Designing a helical minibinder for an ArnR1-like winged helix-turn-helix domain

A binder for this site has to cover exposed aromatic and aliphatic side chains while also accommodating the lysines, aspartates and backbone polar groups around them. Burying nonpolar surface is generally favorable, but a polar group that loses its water needs a new partner. The target was the ArnR1-like winged helix-turn-helix domain-containing protein from Nitrosopumilus ureiphilus. All structures and binding outcomes described here were computed, and none was measured.

Target sequence: MSKKGFYDIFEYLMKHESMYYNEILKYAQNNKIVDSRASITTMLNWMVSFGLLERHEITDVRPMRTKYNVSKKGQSALNKIKSVDL

Starting minibinder, 92 residues: SEEEREFEILKELFKDMKISEKNINKMIDDLKSAVDELEKSKKPNPNDIREFKFFVAIMQAYLDSRNDEDKEAKKEFKKELDELERKLDRLQ

Predicted starting complex, target first:
Amino acid sequence: MSKKGFYDIFEYLMKHESMYYNEILKYAQNNKIVDSRASITTMLNWMVSFGLLERHEITDVRPMRTKYNVSKKGQSALNKIKSVDL
Amino acid sequence: SEEEREFEILKELFKDMKISEKNINKMIDDLKSAVDELEKSKKPNPNDIREFKFFVAIMQAYLDSRNDEDKEAKKEFKKELDELERKLDRLQ
């Protein structure tokens, strides 16, 4: 129970330069983190509001796509918590 | 416990973040809409309930830890979060 949800998404995004919304959704559903679009959308919006993620809208395609990357603040915060420098 | 450790880590992560009242309002409104969707479901997914309860707890802890300029806004936010917690408890 403890590693599912917010942390799993955050760590997954740290491993990738950026990810599209639907890629994040598929990951979360496949790993039973959350089940619905509403849940993942709420989680991502919260992470952006906390300044942990940056949202980019790709408007030159239809339908419009949205990408997310971990912000510099988010990278610093997670690195501080996990002590990745060993 | 593992859950307590994760919660403490997130509390520390968020305490230095200055989130505007406008953004706090939006975050709470988004959560209210998501919970309303869960309430309409015949069998809401327990993972969704768990994650939303976690977000309610995090925002409650964040509001408690920050030095607020506007105590009335903080009081109203906490009131809304308490109601969301009750709704989520009923869905379990």

In the starting model, the binder's first helix lay along target Tyr7, Ala77 and Ile81, its second crossed target Trp46 and Phe50, and its third ran past target Phe6, Ser39 and Met43. A script chose the substitutions, all of them in the binder. Each variant was built on and compared with the working design, meaning the best so far, which changed only where stated.

1. E6R+F54Y sharply reduced predicted binding. In the binder, Glu6 had rested against target Ser2 and Tyr7, while Phe54 had only grazed target Phe6. The variant reversed a charge in the first helix and added a hydroxyl to a ring in the third. It could not be placed reliably on the target, so the responsible change could not be identified.

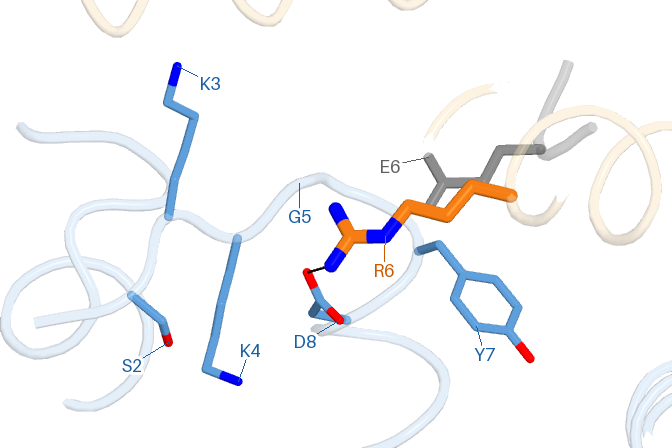
E6R near target Ser2, Lys4 and Tyr7, with the old side chain in gray, the new one in orange and target residues in blue. Only one of the repeated predictions is pictured each time, with dashes for its possible hydrogen bonds; the text follows the consensus of the predictions, so the two can differ.

2. With N45Y+D48Q+M59I, predicted affinity was lower. Binder Asp48 had hydrogen-bonded to target Ser39, Met59 had lain against target Trp46, and the loop residue Asn45 had brushed target Asp35. No dependable complex emerged. Losing the carboxylate or the flexible methionine could have mattered, as could the bulky new tyrosine.

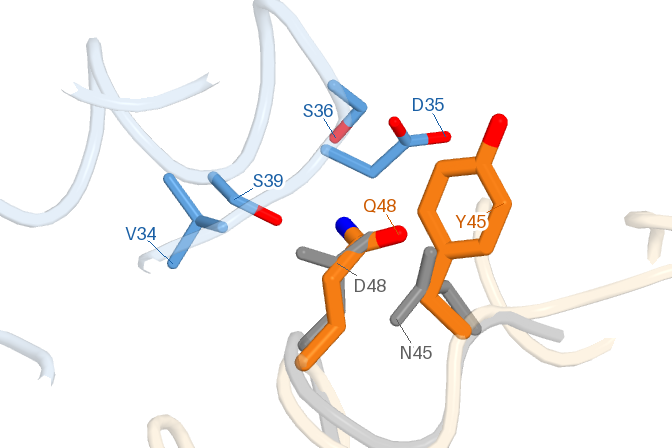
D48Q and N45Y near target Asp35, Ser36 and Ser39, with the variant laid onto the earlier design's pose.

3. L13D+F14L left predicted binding essentially unchanged. Binder Leu13 had contacted target Ala77 and Ile81; aspartate kept Ala77, gave up Ile81 and formed a salt bridge with target Lys80. The smaller Leu14 retained target Phe50 but no longer reached target Leu52. The new ion pair may have offset the lost nonpolar contact.

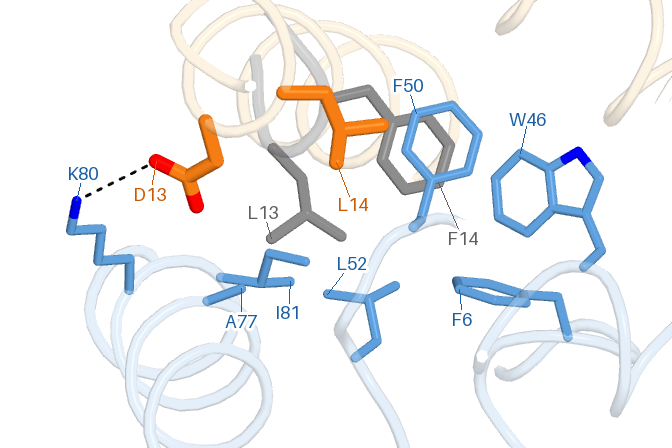
L13D and F14L among target Phe50, Leu52, Ala77, Lys80 and Ile81.

4. The predicted effect of L10I+F55K was negative. Binder Leu10 and Phe55 had both touched target Phe6, and Phe55 had also covered target Met43 and Trp46. The variant's position on the target was uncertain. A charged amine would be costly to bury among these nonpolar groups, although branching near the backbone at position 10 may also have contributed.

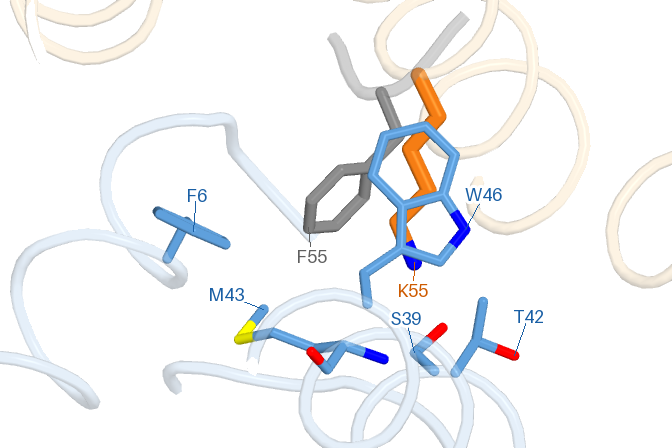
F55K beside target Phe6, Met43 and Trp46.

5. F14L+F52Y made no appreciable difference to predicted affinity. Binder Leu14 again held target Phe50 and released target Leu52, while Tyr52 stayed on target Thr42 but left target Ser39. Binder Glu51 gained a hydrogen bond to that serine. With F14L now present in two neutral variants, an aromatic ring appeared unnecessary at position 14.

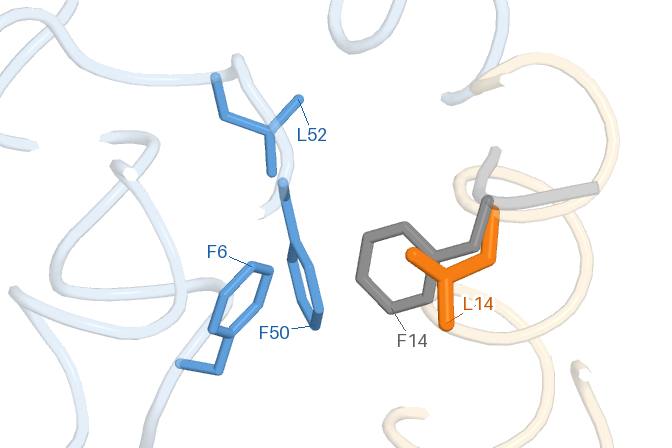
F14L near target Phe6, Phe50 and Leu52.

6. For E2H+N47S, the modelled interaction was about as strong as before. Binder Glu2 had contacted target Ser2, whereas histidine just skimmed target Asp85. Binder Asn47 had hydrogen-bonded to the backbone of target Lys32, and the shorter serine made only glancing contact with that loop. Neither original contact seemed essential.

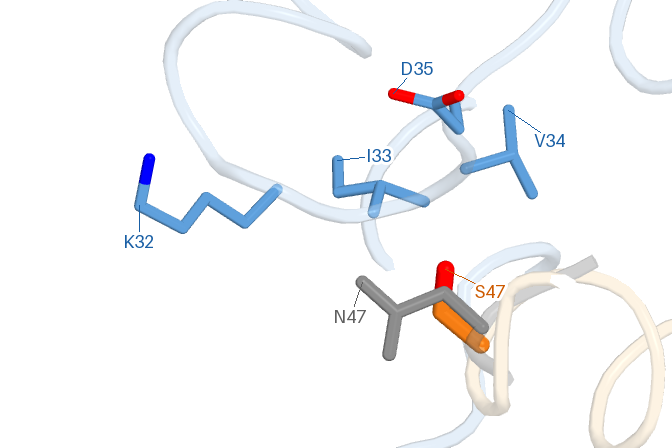
N47S alongside target Lys32, Ile33, Val34 and Asp35.

7. Predicted binding was little changed by L13E+I19L. Like aspartate before it, binder Glu13 touched target Ala77 and formed a salt bridge with target Lys80, while binder Leu10 picked up target Ile81. In the loop after the first helix, Leu19 met target Phe50 as isoleucine had. Position 13 apparently accepted an acid because a lysine lay within reach.

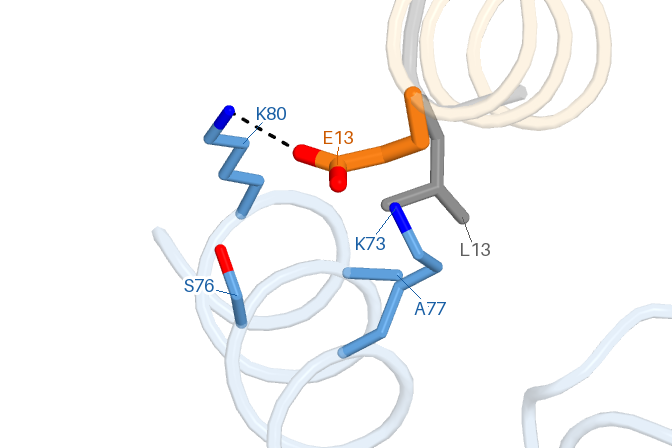
L13E near target Lys73, Ala77 and Lys80, with the old binder laid onto the new pose.

8. F52S+M59Y made the modelled interaction much weaker. Binder Phe52 had covered target Ser39 and Thr42, and Met59 had leaned on target Trp46. No trustworthy arrangement of the two proteins was found. Serine may have left a cavity where a ring had fitted, or the rigid tyrosine may have crowded the tryptophan.

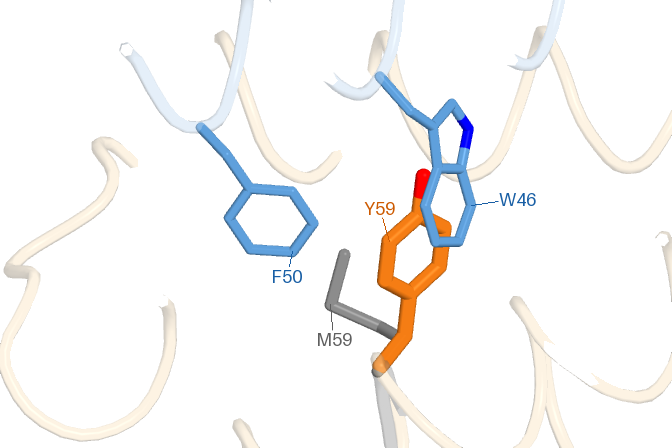
M59Y near target Trp46 and Phe50, with the variant laid onto the earlier design's pose.

9. E6D+R50K had a neutral predicted effect. The shorter binder Asp6 kept target Tyr7 but lost target Ser2. Binder Arg50 had scarcely reached target Met1 and Lys4, and lysine made no consistent contact. Both substitutions preserved charge and removed only peripheral contacts, which probably explained the tolerance.

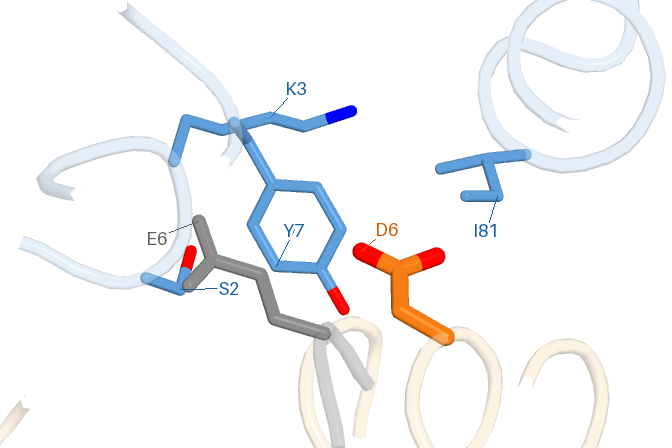
E6D near target Ser2, Lys3, Tyr7 and Ile81.

10. L10I+D48R+R50Y was expected to reduce affinity. It altered binder Leu10, which had touched target Phe6, reversed the charge of Asp48, the partner of target Ser39, and put a ring at the marginal position 50. The model gave no reliable complex. Both L10I and replacement of Asp48 had appeared in earlier unfavorable variants, but neither had been tested alone.

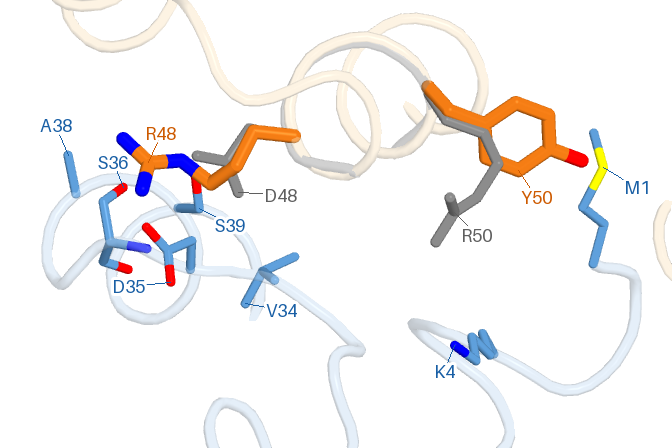
D48R and R50Y near target Lys4, Asp35, Ser36 and Ser39, with the variant laid onto the earlier design's pose.

11. With F7L+I19L, predicted binding was improved. Binder position 7 made no persistent target contact before or after, and position 19 remained on target Phe50. Elsewhere, binder Tyr62 reached Phe50 and Glu51 gained a hydrogen bond to the backbone of target Gly5, while Leu10 left target Phe6 and Phe14 left target Leu52. The substituted residues' own contacts did not explain the gain, which may have reflected a resettling of the helices. This variant became the working design.

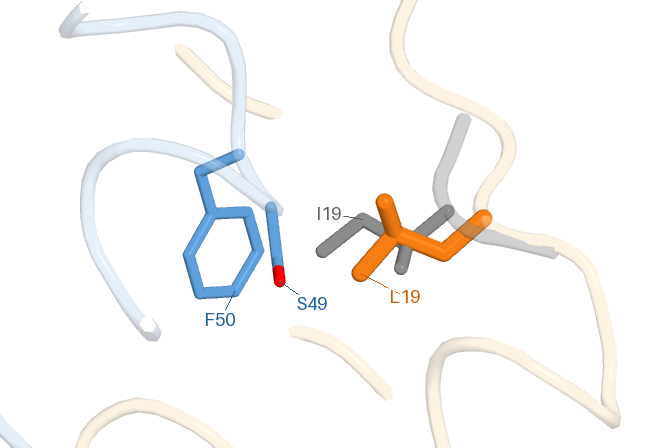
I19L beside target Ser49 and Phe50.

12. E6R+N45S+F55L gave a higher predicted affinity. Binder Arg6 kept target Tyr7 and added target Lys4, Ser45 formed a hydrogen bond to target Asp35, and position 55 shifted from target Thr42 and Met43 onto Trp46. Binder Asp48 and Arg50 gained hydrogen bonds to the backbone of target Ser36 and Ile33, respectively, although Asp48 came close to the similarly charged Asp35. Better pairing with this loop plausibly helped. E6R had also occurred in variant 1, so the loss there evidently depended on its companion or background. All three substitutions were carried forward.

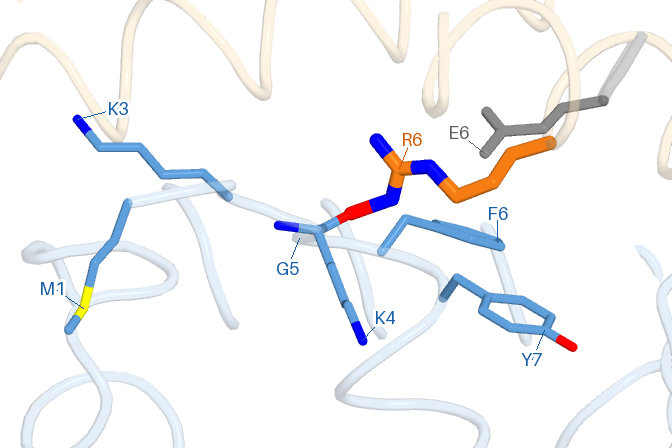
E6R near target Lys3, Lys4 and Tyr7.

13. The predicted effect of L13G+L19N+D30S was strongly negative. Binder Leu13 had contacted target Ala77, Leu19 had covered target Phe50, and Asp30 had lightly touched target Thr42 and Asn45. The variant had no well-defined binding position. Unlike the acids tolerated at position 13, glycine offered no side chain and tends to destabilize helices, while asparagine was probably a poor partner for a phenyl ring.

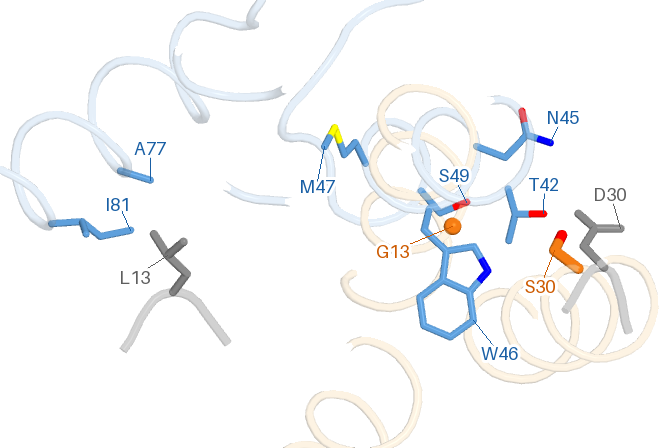
L13G and D30S near target Thr42, Asn45, Ala77 and Ile81, with the variant laid onto the earlier design's pose.

14. Under E2I+L31V, the modelled interaction became weaker. Binder position 2 went from no stable contact to a faint one with target Asp85, and Val31 still touched target Trp46. The contacts did not account for the decline, although valine is shorter than leucine and generally less suited to a helix.

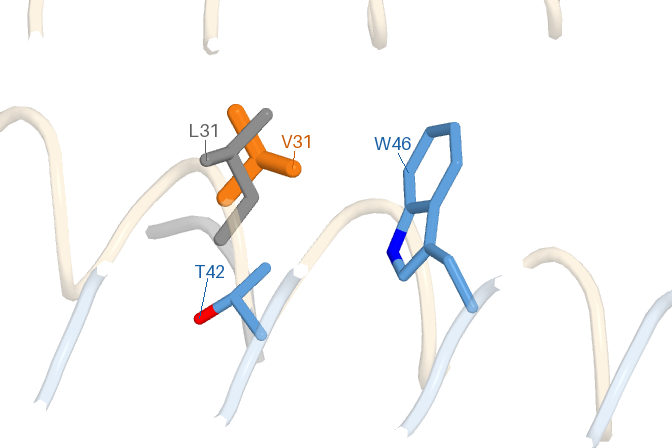
L31V beside target Thr42 and Trp46.

15. Predicted affinity was far lower for S45Y+N47L+I58K. Binder Tyr45 touched target Asp35 without the serine's hydrogen bond, Leu47 settled against target Lys32, and Lys58 nearly lost the contact isoleucine had made with target Phe50. Binder Arg50 also lost its bond to the backbone of target Ile33. Removing polar partners from the loop while putting a charge beside an aromatic ring probably mismatched both regions.

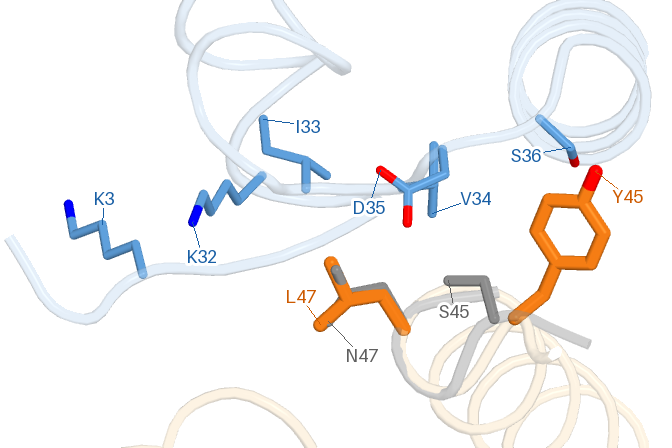
N47L and S45Y along the target loop containing Lys32, Ile33, Val34 and Asp35.

16. F14I+L31S+F52H was expected to reduce affinity greatly. The original binder residues had contacted target Phe50, Trp46 and Ser39, respectively, and the variant could not be docked with any certainty. Since leucine had been tolerated at position 14 and tyrosine at 52, the small polar Ser31 and the more polar His52 ring were reasonable suspects, though neither was isolated.

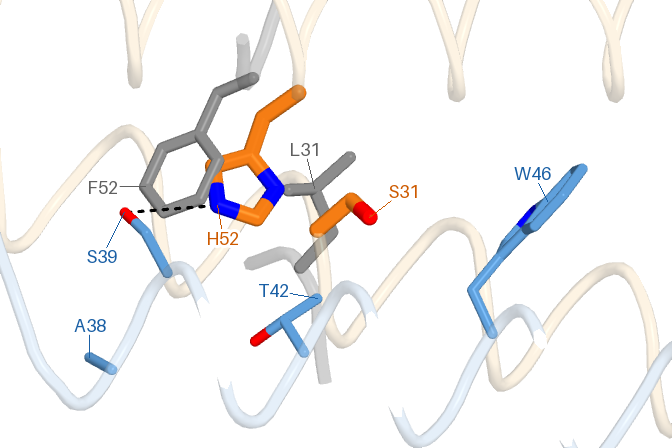
F52H and L31S near target Ser39, Thr42 and Trp46.

17. L10M+N47K+E51K markedly weakened the modelled interaction. Binder Met10 gained target Tyr7, and Lys47 formed a salt bridge with target Asp35 and a hydrogen bond to the backbone of target Lys32. However, binder Glu51 had contacted target Gly5 and Val34 and hydrogen-bonded to the backbone of target Phe6, and lysine traded all this for target Ile33. Lysine cannot accept a backbone hydrogen bond as a carboxylate does, and this loss may have outweighed the new contacts.

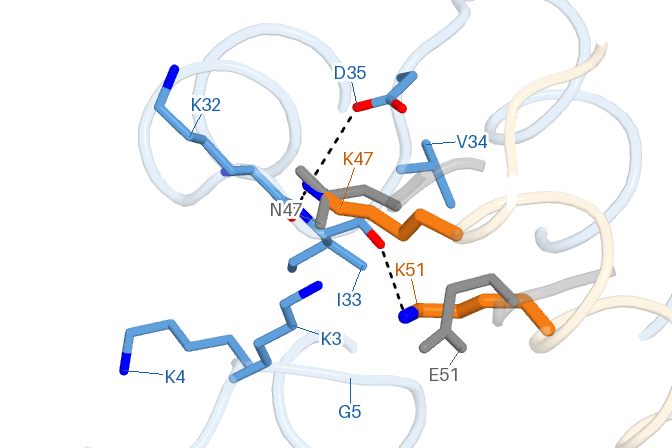
E51K and N47K near target Lys4, Gly5, Lys32, Ile33 and Asp35.

18. E2T+L55I had a positive predicted effect. Binder Thr2 only grazed target Asp85, whereas Ile55 kept target Trp46 and added target Met43. Binder Asn47 gained a hydrogen bond to target Asp35 and Ala34 met target Thr42, although Met27 lost a backbone hydrogen bond to Trp46. A closer nonpolar fit at position 55 was the likelier cause, but the two changes were not separated. Both entered the working design.

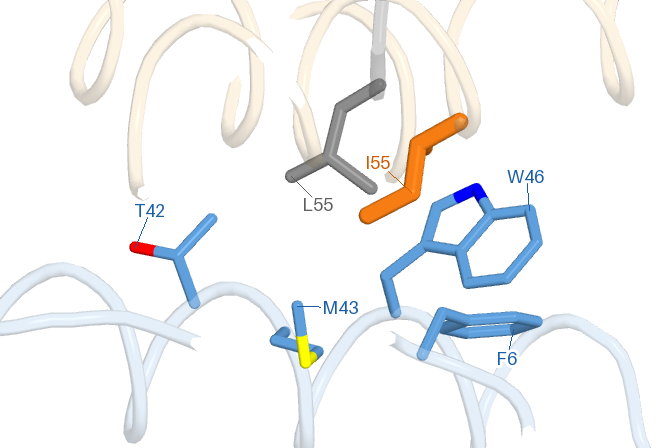
L55I among target Phe6, Thr42, Met43 and Trp46.

The best design overall was variant 18, which differed from the start by E2T+E6R+F7L+I19L+N45S+F55I. Its predicted binding was much stronger than that of the starting design, and its interface was modelled with confidence.

Final sequence: STEERRLEILKELFKDMKLSEKNINKMIDDLKSAVDELEKSKKPSPNDIREFKFIVAIMQAYLDSRNDEDKEAKKEFKKELDELERKLDRLQ

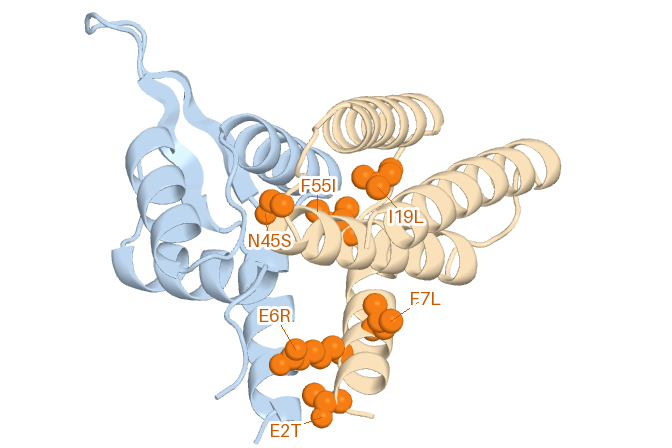
The whole final complex, with the target in pale blue, the binder in pale orange and the side chains that differ from the start as orange spheres.

The predictions favored a nonpolar center with specific polar partners at its border, although every variant combined substitutions and single-position preferences remained inferences. Target Phe6, Met43, Trp46 and Phe50 were covered by hydrophobic binder residues at positions 14, 17, 19, 27, 55, 58 and 59, joined by the rings of Phe54 and Tyr62. Aliphatic side chains served at 14, 19 and 55, and leucine was preferred at 31. Position 52 suited phenylalanine or tyrosine over target Thr42.

At the target's loops, the models favored serine at binder position 45 and asparagine at 47 for Asp35, aspartate at 48 for Ser36 and Ser39, and glutamate at 51 for the Phe6 backbone. Along the first helix, binder Ile9 and Leu10 covered target Ile81, Arg6 paired with target Asp85 in the final model, and position 13 accepted leucine or an acid able to reach target Lys80. The predictions argued against lysine at binder positions 51, 55 and 58, small or polar replacements at 19, 31 and 52, glycine at 13, isoleucine at 10, tyrosine at 45, and loss of the carboxylate at 48.